The target, a GRAM domain-containing protein from Eubacteriales: MKKNLFIVSFCYHGLLGGDIIADDNAITYKTGKLTIPANLRNLEMKYTDIAGITEDRALFLPAVTIHMRSGESYKFVVFFARKRFCELLRSHGVM

The starting antibody Fv: VH: EVQLLESGGGLVQPGGSLRLSCAASGFTSRGYLMAWVRQAPGKGLEWVSLLLALSDGAYYADSVKGRFTISRDNSKNTLFLQMNRLRVEDTAVYFCVRRGQDEGFFIDLWGRGTLVTVSS VL: DIQMTQSPSTLSASVGDRVTMTCRASQTIDDELAWYQQKPGKAPKLLIYQADTRESGIPSRFSGSGSGTEFTLTISSLQPDDVATYYCQQNYYFLTFGLGTKVEIK

Computed backbone of the complex, before any changes:
Amino acid sequence: MKKNLFIVSFCYHGLLGGDIIADDNAITYKTGKLTIPANLRNLEMKYTDIAGITEDRALFLPAVTIHMRSGESYKFVVFFARKRFCELLRSHGVM
Amino acid sequence: EVQLLESGGGLVQPGGSLRLSCAASGFTSRGYLMAWVRQAPGKGLEWVSLLLALSDGAYYADSVKGRFTISRDNSKNTLFLQMNRLRVEDTAVYFCVRRGQDEGFFIDLWGRGTLVTVSS
Amino acid sequence: DIQMTQSPSTLSASVGDRVTMTCRASQTIDDELAWYQQKPGKAPKLLIYQADTRESGIPSRFSGSGSGTEFTLTISSLQPDDVATYYCQQNYYFLTFGLGTKVEIK
């Protein structure tokens, strides 16, 4: 039941803990942190809007940067199953 | 040398409190996911609590949620487990553990453990 | 939570025997499984990670296999030093351990 949920921290002027939930059309980052603009507390990233991903590090922590076709990039530390997270994105055509 | 050393275990009555410490040496614990794993006498291993790297999130097993608090003092490179409202079923050896940063993210370092006995 | 079921709970074998034990996950965990060895009075020691990769310094008689929901740990030729309890642990979502398989020499 939790295979499409990922524990993450969003790299936005620090690390902001939250979840990414994947469905057939998008990944969505959600956080209960109030120190971030409201539009980023529930950030939907449709697979068709993602140009690609980069596997990298944030201070030695495993991270993935999501590159949007619109030009924005969102970097997330992925604490569990980063390989599975990347494979899920690839299964929806994200490169 | 890289190691974890737990302390603070002991005998406590049901309803009491105890604070476990885990001193890390040879590495900076803030950069790692750290956890407490316990083992009741003659039983298997159970994760209790974990603290994400950079103190970005704390998580608890259902059996301890609301009673235990994990924290870290980065200036002392030390992880803590505050245990309140202790029950007999909390009796166990408590291990401090570090999750590796390699692919797969498995536990690569175990402390020696500290015994907590909850008995009336 | 992801439940890990180990079998058998106890396994008795002779020195030199091939020993196999199993671990089943309540849902797929891909290859996110580790095996630990624990001797009485000691902390566990990592043997196998990512289902089939031996940790540095672990004898080649230990091997792991499986993916998805079914995993095995095999000791190709049991030695006296292998008397211990063996735990599987998933790290797909948090950290859940099996109840262990105790290996004895008969």

The site is a hydrophobic surface where strand residues I7, L15, L61 and P62 join loop residues L59, F60, F79 and F80, with helical K83 and R84 adding positive charge. Numbering is sequential along each chain, and residues without a heavy-chain or light-chain label belong to the target. All structures and changes in binding are computed, and none has been checked by experiment. Each design builds on the running best, initially the starting antibody.

What does heavy-chain L54M do alongside light-chain L95V?

Prediction: The design ranks lower. Heavy-chain L54 in CDR-H2 nestles against L15, L59 and L61, while light-chain L95 only grazes F80. Flexible methionine may fill that patch less well, but no reliable complex emerges to show it.

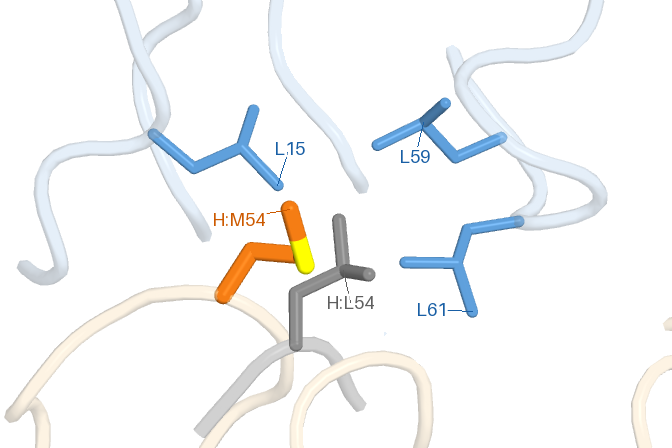
Heavy-chain L54M near L15, L59 and L61, with the old side chain gray, the new one orange and target residues blue. The close-ups each come from a single predicted structure, whose polar contacts are dashed; only those that persist from model to model count as bonds in the text.

How does heavy-chain Q101R fare with light-chain F94P?

Prediction: The pair is predicted to be harmless but no better, and is not kept. The CDR-H3 arginine lies against F60 as glutamine did, and the CDR-L3 proline trades F80 for I7. New heavy-chain contacts with F79, L15 and the G18 backbone may offset the missing ring.

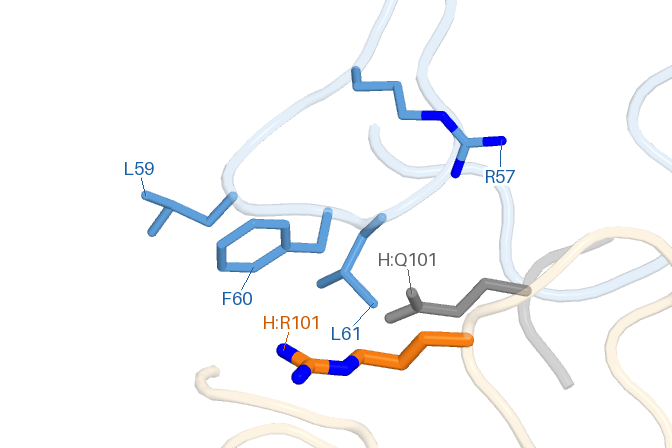
Heavy-chain Q101R beside R57, L59, F60 and L61.

What about heavy-chain L52I alone?

Prediction: A weaker binder is expected. The CDR-H2 leucine rests on F79, and with isoleucine the docking becomes uncertain. Both are hydrophobic and equal in size, so shape probably matters here.

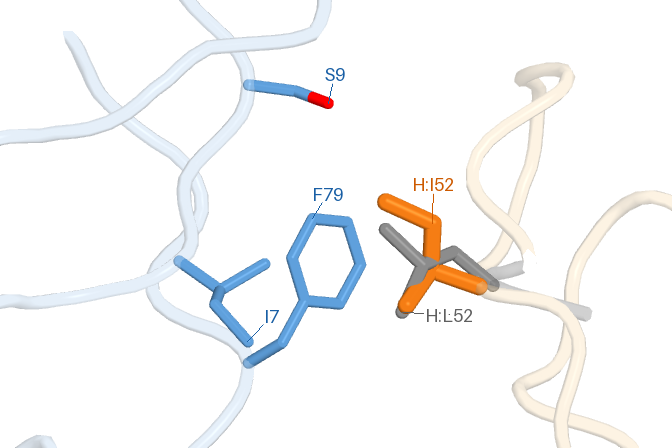
Heavy-chain L52I near I7, S9 and F79.

What happens with light-chain Y93R/L95K?

Prediction: It ranks far lower. These CDR-L3 positions originally meet L5 and, faintly, F80, and the mutant has no convincing placement. Two positive charges may be ill suited to those nonpolar partners.

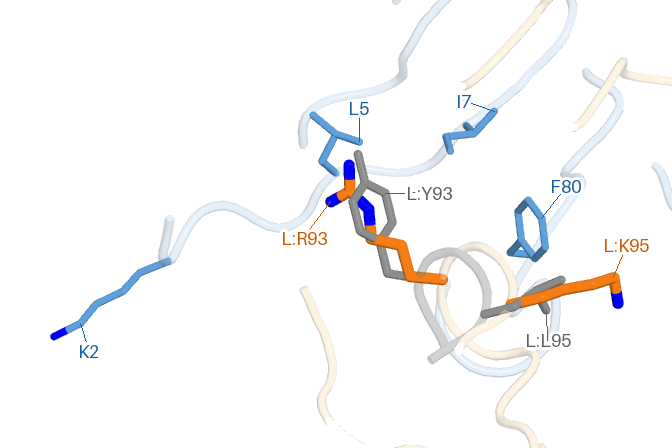
Light-chain Y93R/L95K with K2, L5, I7 and F80.

Where does heavy-chain L50G/R99K land?

Prediction: It is far inferior by the score. Heavy-chain L50 brushes F80, and heavy-chain R99 in CDR-H3 hydrogen-bonds to the F79 backbone. The new geometry is unresolved, but glycine could leave a cavity and lysine could miss that bond.

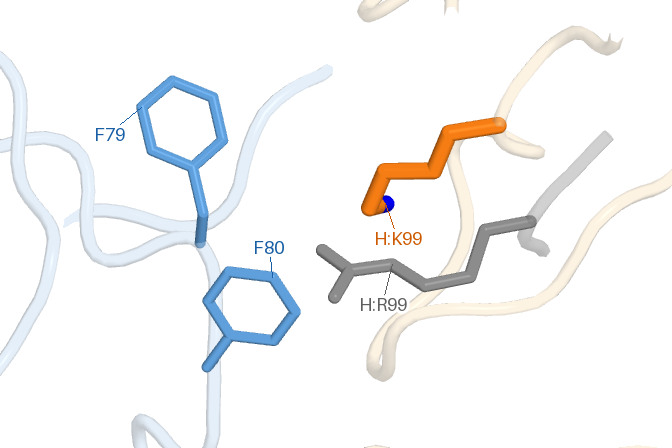
Heavy-chain R99K beside F79 and F80.

What is the effect of light-chain Q27R/Y92T?

Prediction: The mutations are predicted to be harmful. Light-chain Q27 hardly reaches M1 and K3, whereas light-chain Y92 leans on K3 and R84 and hydrogen-bonds to the latter. Threonine may be too short to do likewise, though there is no dependable structure to check.

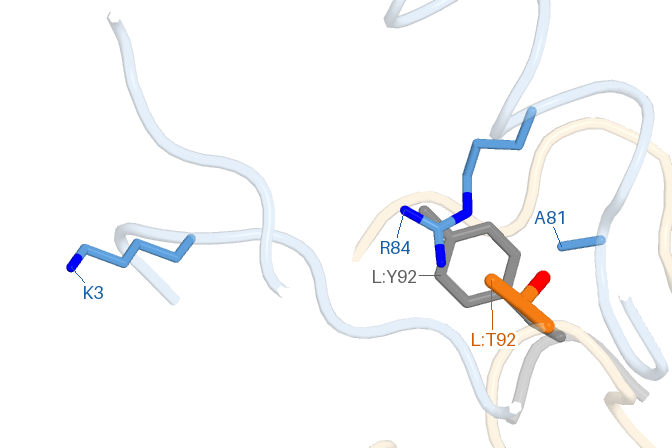
Light-chain Y92T near K3, A81 and R84.

How does heavy-chain Y59W combine with light-chain F94I?

Prediction: The combination ranks lower. The original rings, in CDR-H2 and CDR-L3, touch I7 and F80 respectively, and their replacements yield no clear binding mode. Either the bulkier tryptophan or the smaller isoleucine could spoil the fit.

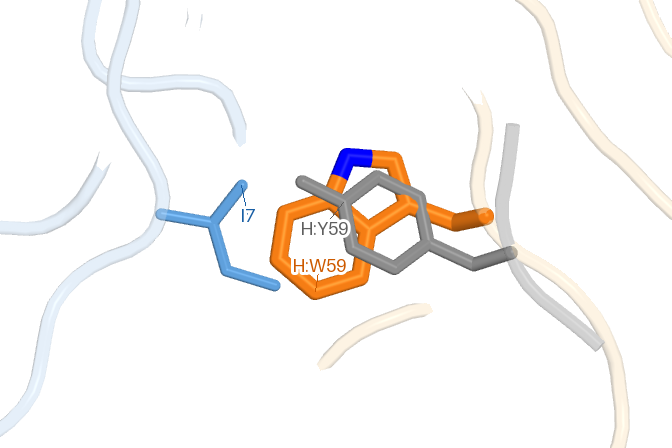
Heavy-chain Y59W next to I7.

What does heavy-chain L52S do?

Prediction: Expect a much weaker binder. The antibody no longer settles into a trustworthy position, plausibly because small, polar serine cannot cover F79 as leucine does.

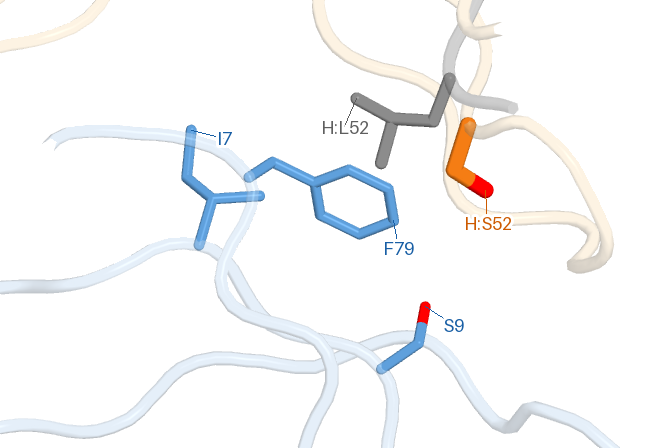
Heavy-chain L52S with I7, S9 and F79.

And heavy-chain L52M with light-chain D30E?

Prediction: This design ranks far lower. Methionine reshapes the side chain facing F79, while glutamate preserves a CDR-L1 negative charge that sits close to the like-charged E87. Without a credible complex, neither mutation can be singled out.

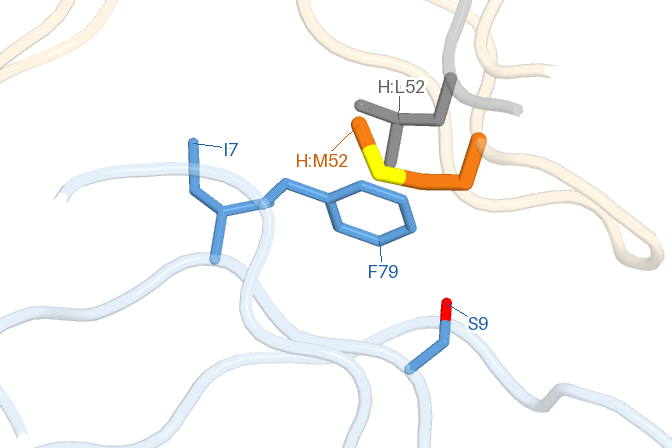
Heavy-chain L52M beside I7, S9 and F79.

What comes of heavy-chain L52P plus light-chain Q27R?

Prediction: The pair is predicted to be very harmful. Its placement is uncertain, but proline may both lose leucine's hold on F79 and distort CDR-H2. The CDR-L1 arginine also adds positive charge near K3.

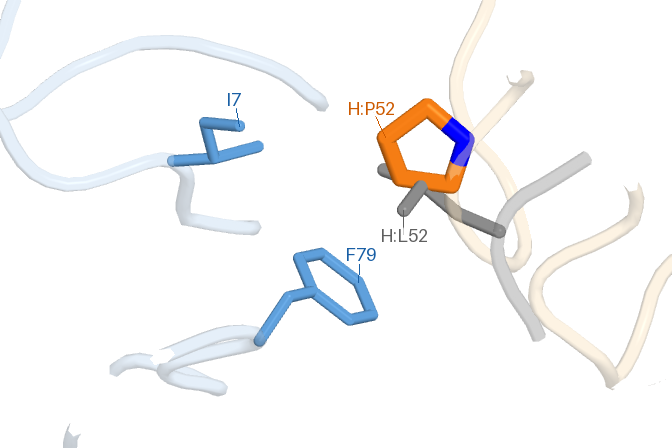
Heavy-chain L52P near I7 and F79.

How does heavy-chain L54Y fare with light-chain Y92E?

Prediction: It ranks higher and becomes the running best. The new tyrosine keeps L15, L59 and L61, offering them a broader surface. The glutamate gives up K3, touches A81 and replaces the hydrogen bond to R84 with a salt bridge. Both changes make chemical sense, and either could account for the gain.

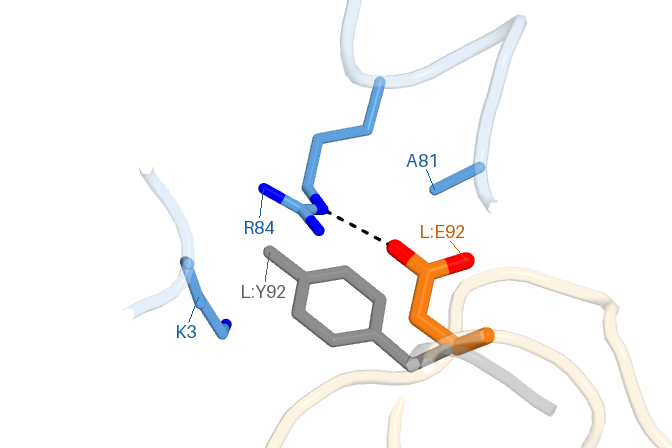
Light-chain Y92E with K3, A81 and R84.

What about heavy-chain Q101G together with light-chain F94L?

Prediction: By the score, it is far inferior. In the running best, heavy-chain Q101 contacts L61 and hydrogen-bonds through its backbone to R57, while light-chain F94 spans I7 and F80. The mutant cannot be placed reliably; glycine may loosen CDR-H3, and leucine may cover less surface.

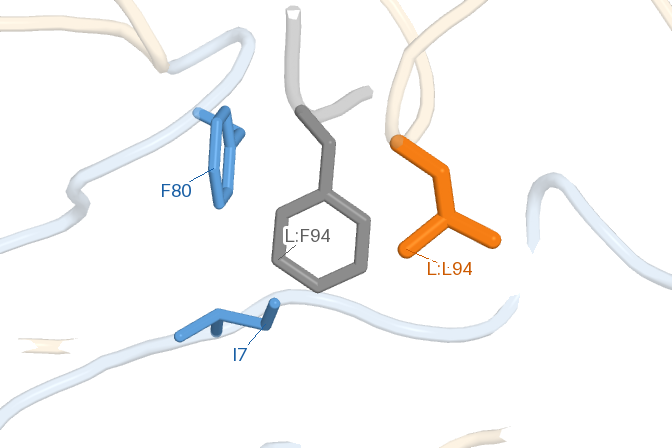
Light-chain F94L beside I7 and F80.

Where does light-chain N91A/E92K land?

Prediction: It ranks far lower. The antibody docks differently, with both CDR-L3 residues merely skimming F80, and the A81 contact and R84 salt bridge are gone. Repulsion between lysine and R84 is a likely contributor, though the alanine may matter too.

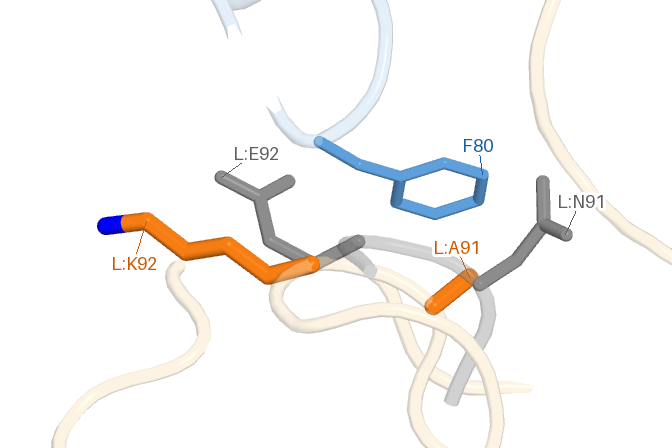
Light-chain N91A/E92K near F80, with the old binder laid onto the new pose.

What does light-chain F94S do by itself?

Prediction: The mutation is predicted to be very harmful. Serine removes the ring that meets I7 and F80, and no well-defined complex remains. Since proline is tolerated in an earlier pairing, nonpolar contact may matter more than aromaticity itself, although the isoleucine and leucine designs show it is no guarantee.

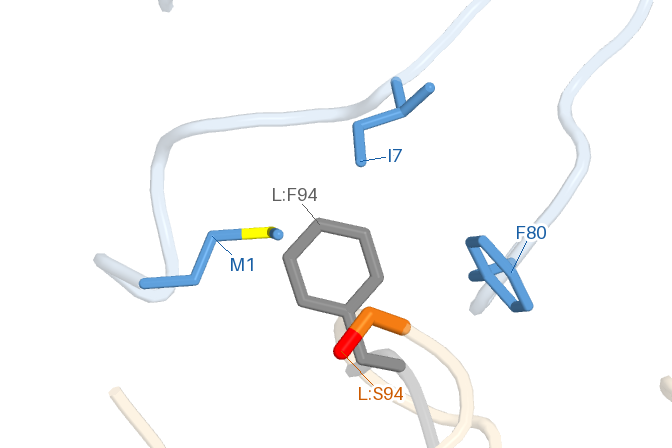
Light-chain F94S with M1, I7 and F80.

How does heavy-chain L52K/Y59F compare?

Prediction: It is expected to be a weaker binder. Lysine retains F79 and hydrogen-bonds to the V8 backbone, but loses the I7 contact that leucine makes in the running best. Phenylalanine meets I7 as tyrosine did. Burying a charge may cost more than the new bond repays.

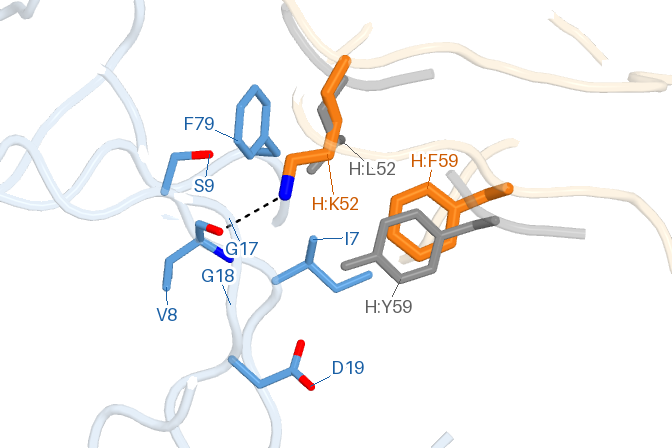
Heavy-chain L52K/Y59F among target residues including I7, V8, G18 and F79.

What is the effect of heavy-chain L33I/F105L?

Prediction: The design ranks far lower. Heavy-chain L33 in CDR-H1 sits against F80, and heavy-chain F105 in CDR-H3 covers P62. Both replacements stay hydrophobic, yet the binding mode becomes unclear, suggesting that at least one of these contacts depends on side-chain shape.

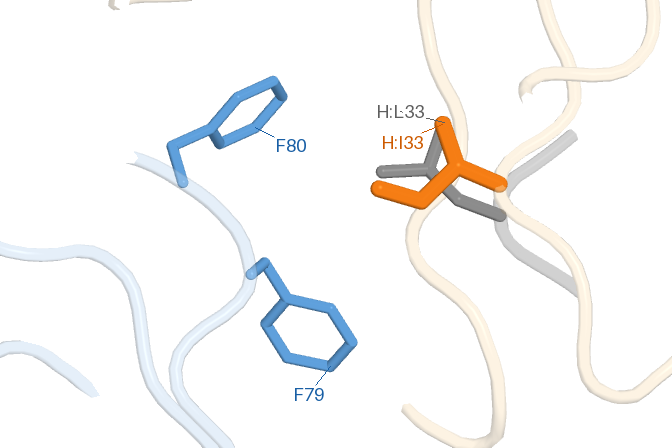
Heavy-chain L33I beside F79 and F80.

What happens with heavy-chain S55D/F106P?

Prediction: The design is far superior by the score and becomes the running best. Neither original residue contacts the target consistently. The CDR-H2 aspartate now hydrogen-bonds to the G17 backbone. The proline still has no steady partner, but neighbouring heavy-chain F105 gains F79, perhaps because CDR-H3 is reshaped. The two contributions cannot be separated.

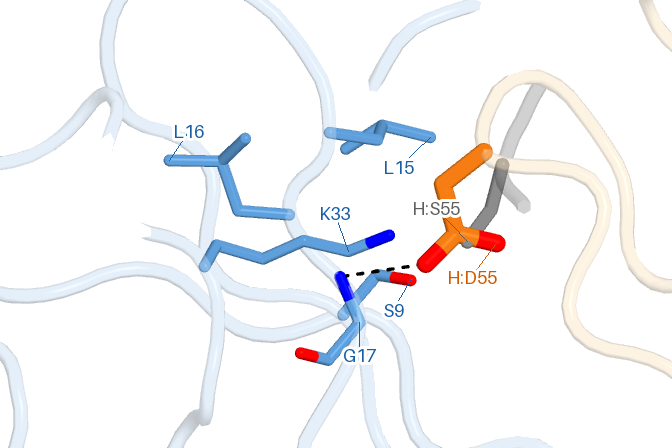
Heavy-chain S55D with S9, L15, L16, G17 and K33.

What does heavy-chain D102E do?

Prediction: The mutation is predicted to be helpful and joins the running best. The CDR-H3 aspartate lightly touches R57 and P62, and the glutamate only grazes R57. These faint contacts do not explain the gain.

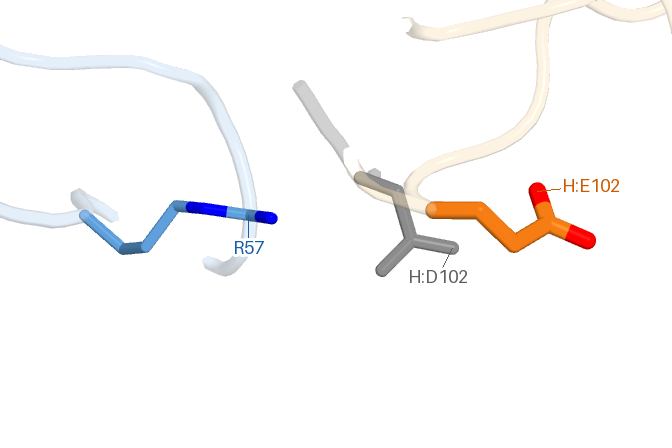
Heavy-chain D102E next to R57.

The best design overall carries heavy-chain L54Y/S55D/D102E/F106P and light-chain Y92E. It ranks far higher than the starting antibody, and its interface is predicted with confidence.

Its sequence: VH: EVQLLESGGGLVQPGGSLRLSCAASGFTSRGYLMAWVRQAPGKGLEWVSLLLAYDDGAYYADSVKGRFTISRDNSKNTLFLQMNRLRVEDTAVYFCVRRGQEEGFPIDLWGRGTLVTVSS VL: DIQMTQSPSTLSASVGDRVTMTCRASQTIDDELAWYQQKPGKAPKLLIYQADTRESGIPSRFSGSGSGTEFTLTISSLQPDDVATYYCQQNEYFLTFGLGTKVEIK

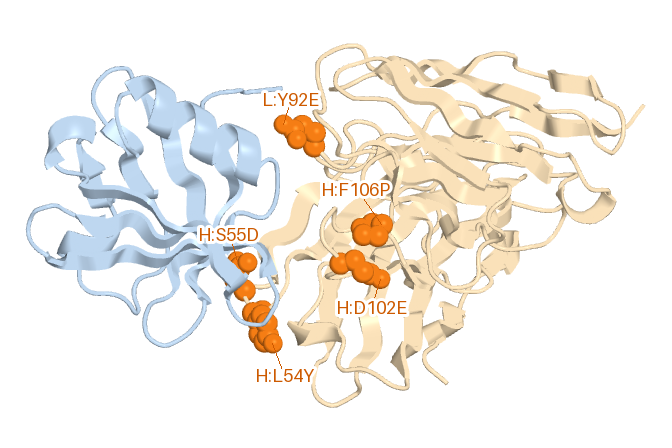
The whole final complex, with the target pale blue, the binder pale orange and the side chains that differ from the start as orange spheres.

The predictions favor a closely fitted hydrophobic centre: heavy-chain L33 on F80, heavy-chain L52 on F79, heavy-chain Y59 on I7, heavy-chain F105 on P62, and light-chain F94 across I7 and F80. Tyrosine suits heavy-chain position 54, over L15, L59 and L61. The case is clearest for heavy-chain L52 and light-chain F94, where single mutations rank lower; the other positions change only in pairs.

Around that centre, they favor hydrogen bonds to the target backbone, as from heavy-chain R99 to F79, and acidic side chains facing the target's positive charges. In the final model, light-chain E92 forms a salt bridge with R84, light-chain D31 with K83, and heavy-chain E103 with R57 and R82. Heavy-chain E102 is also preferred, as is the pairing of heavy-chain D55, which now lies against G17, with heavy-chain P106.

The predictions argue against small polar residues in the hydrophobic centre, added positive charge in CDR-L3, and every replacement tried for heavy-chain L52, even one as similar as isoleucine.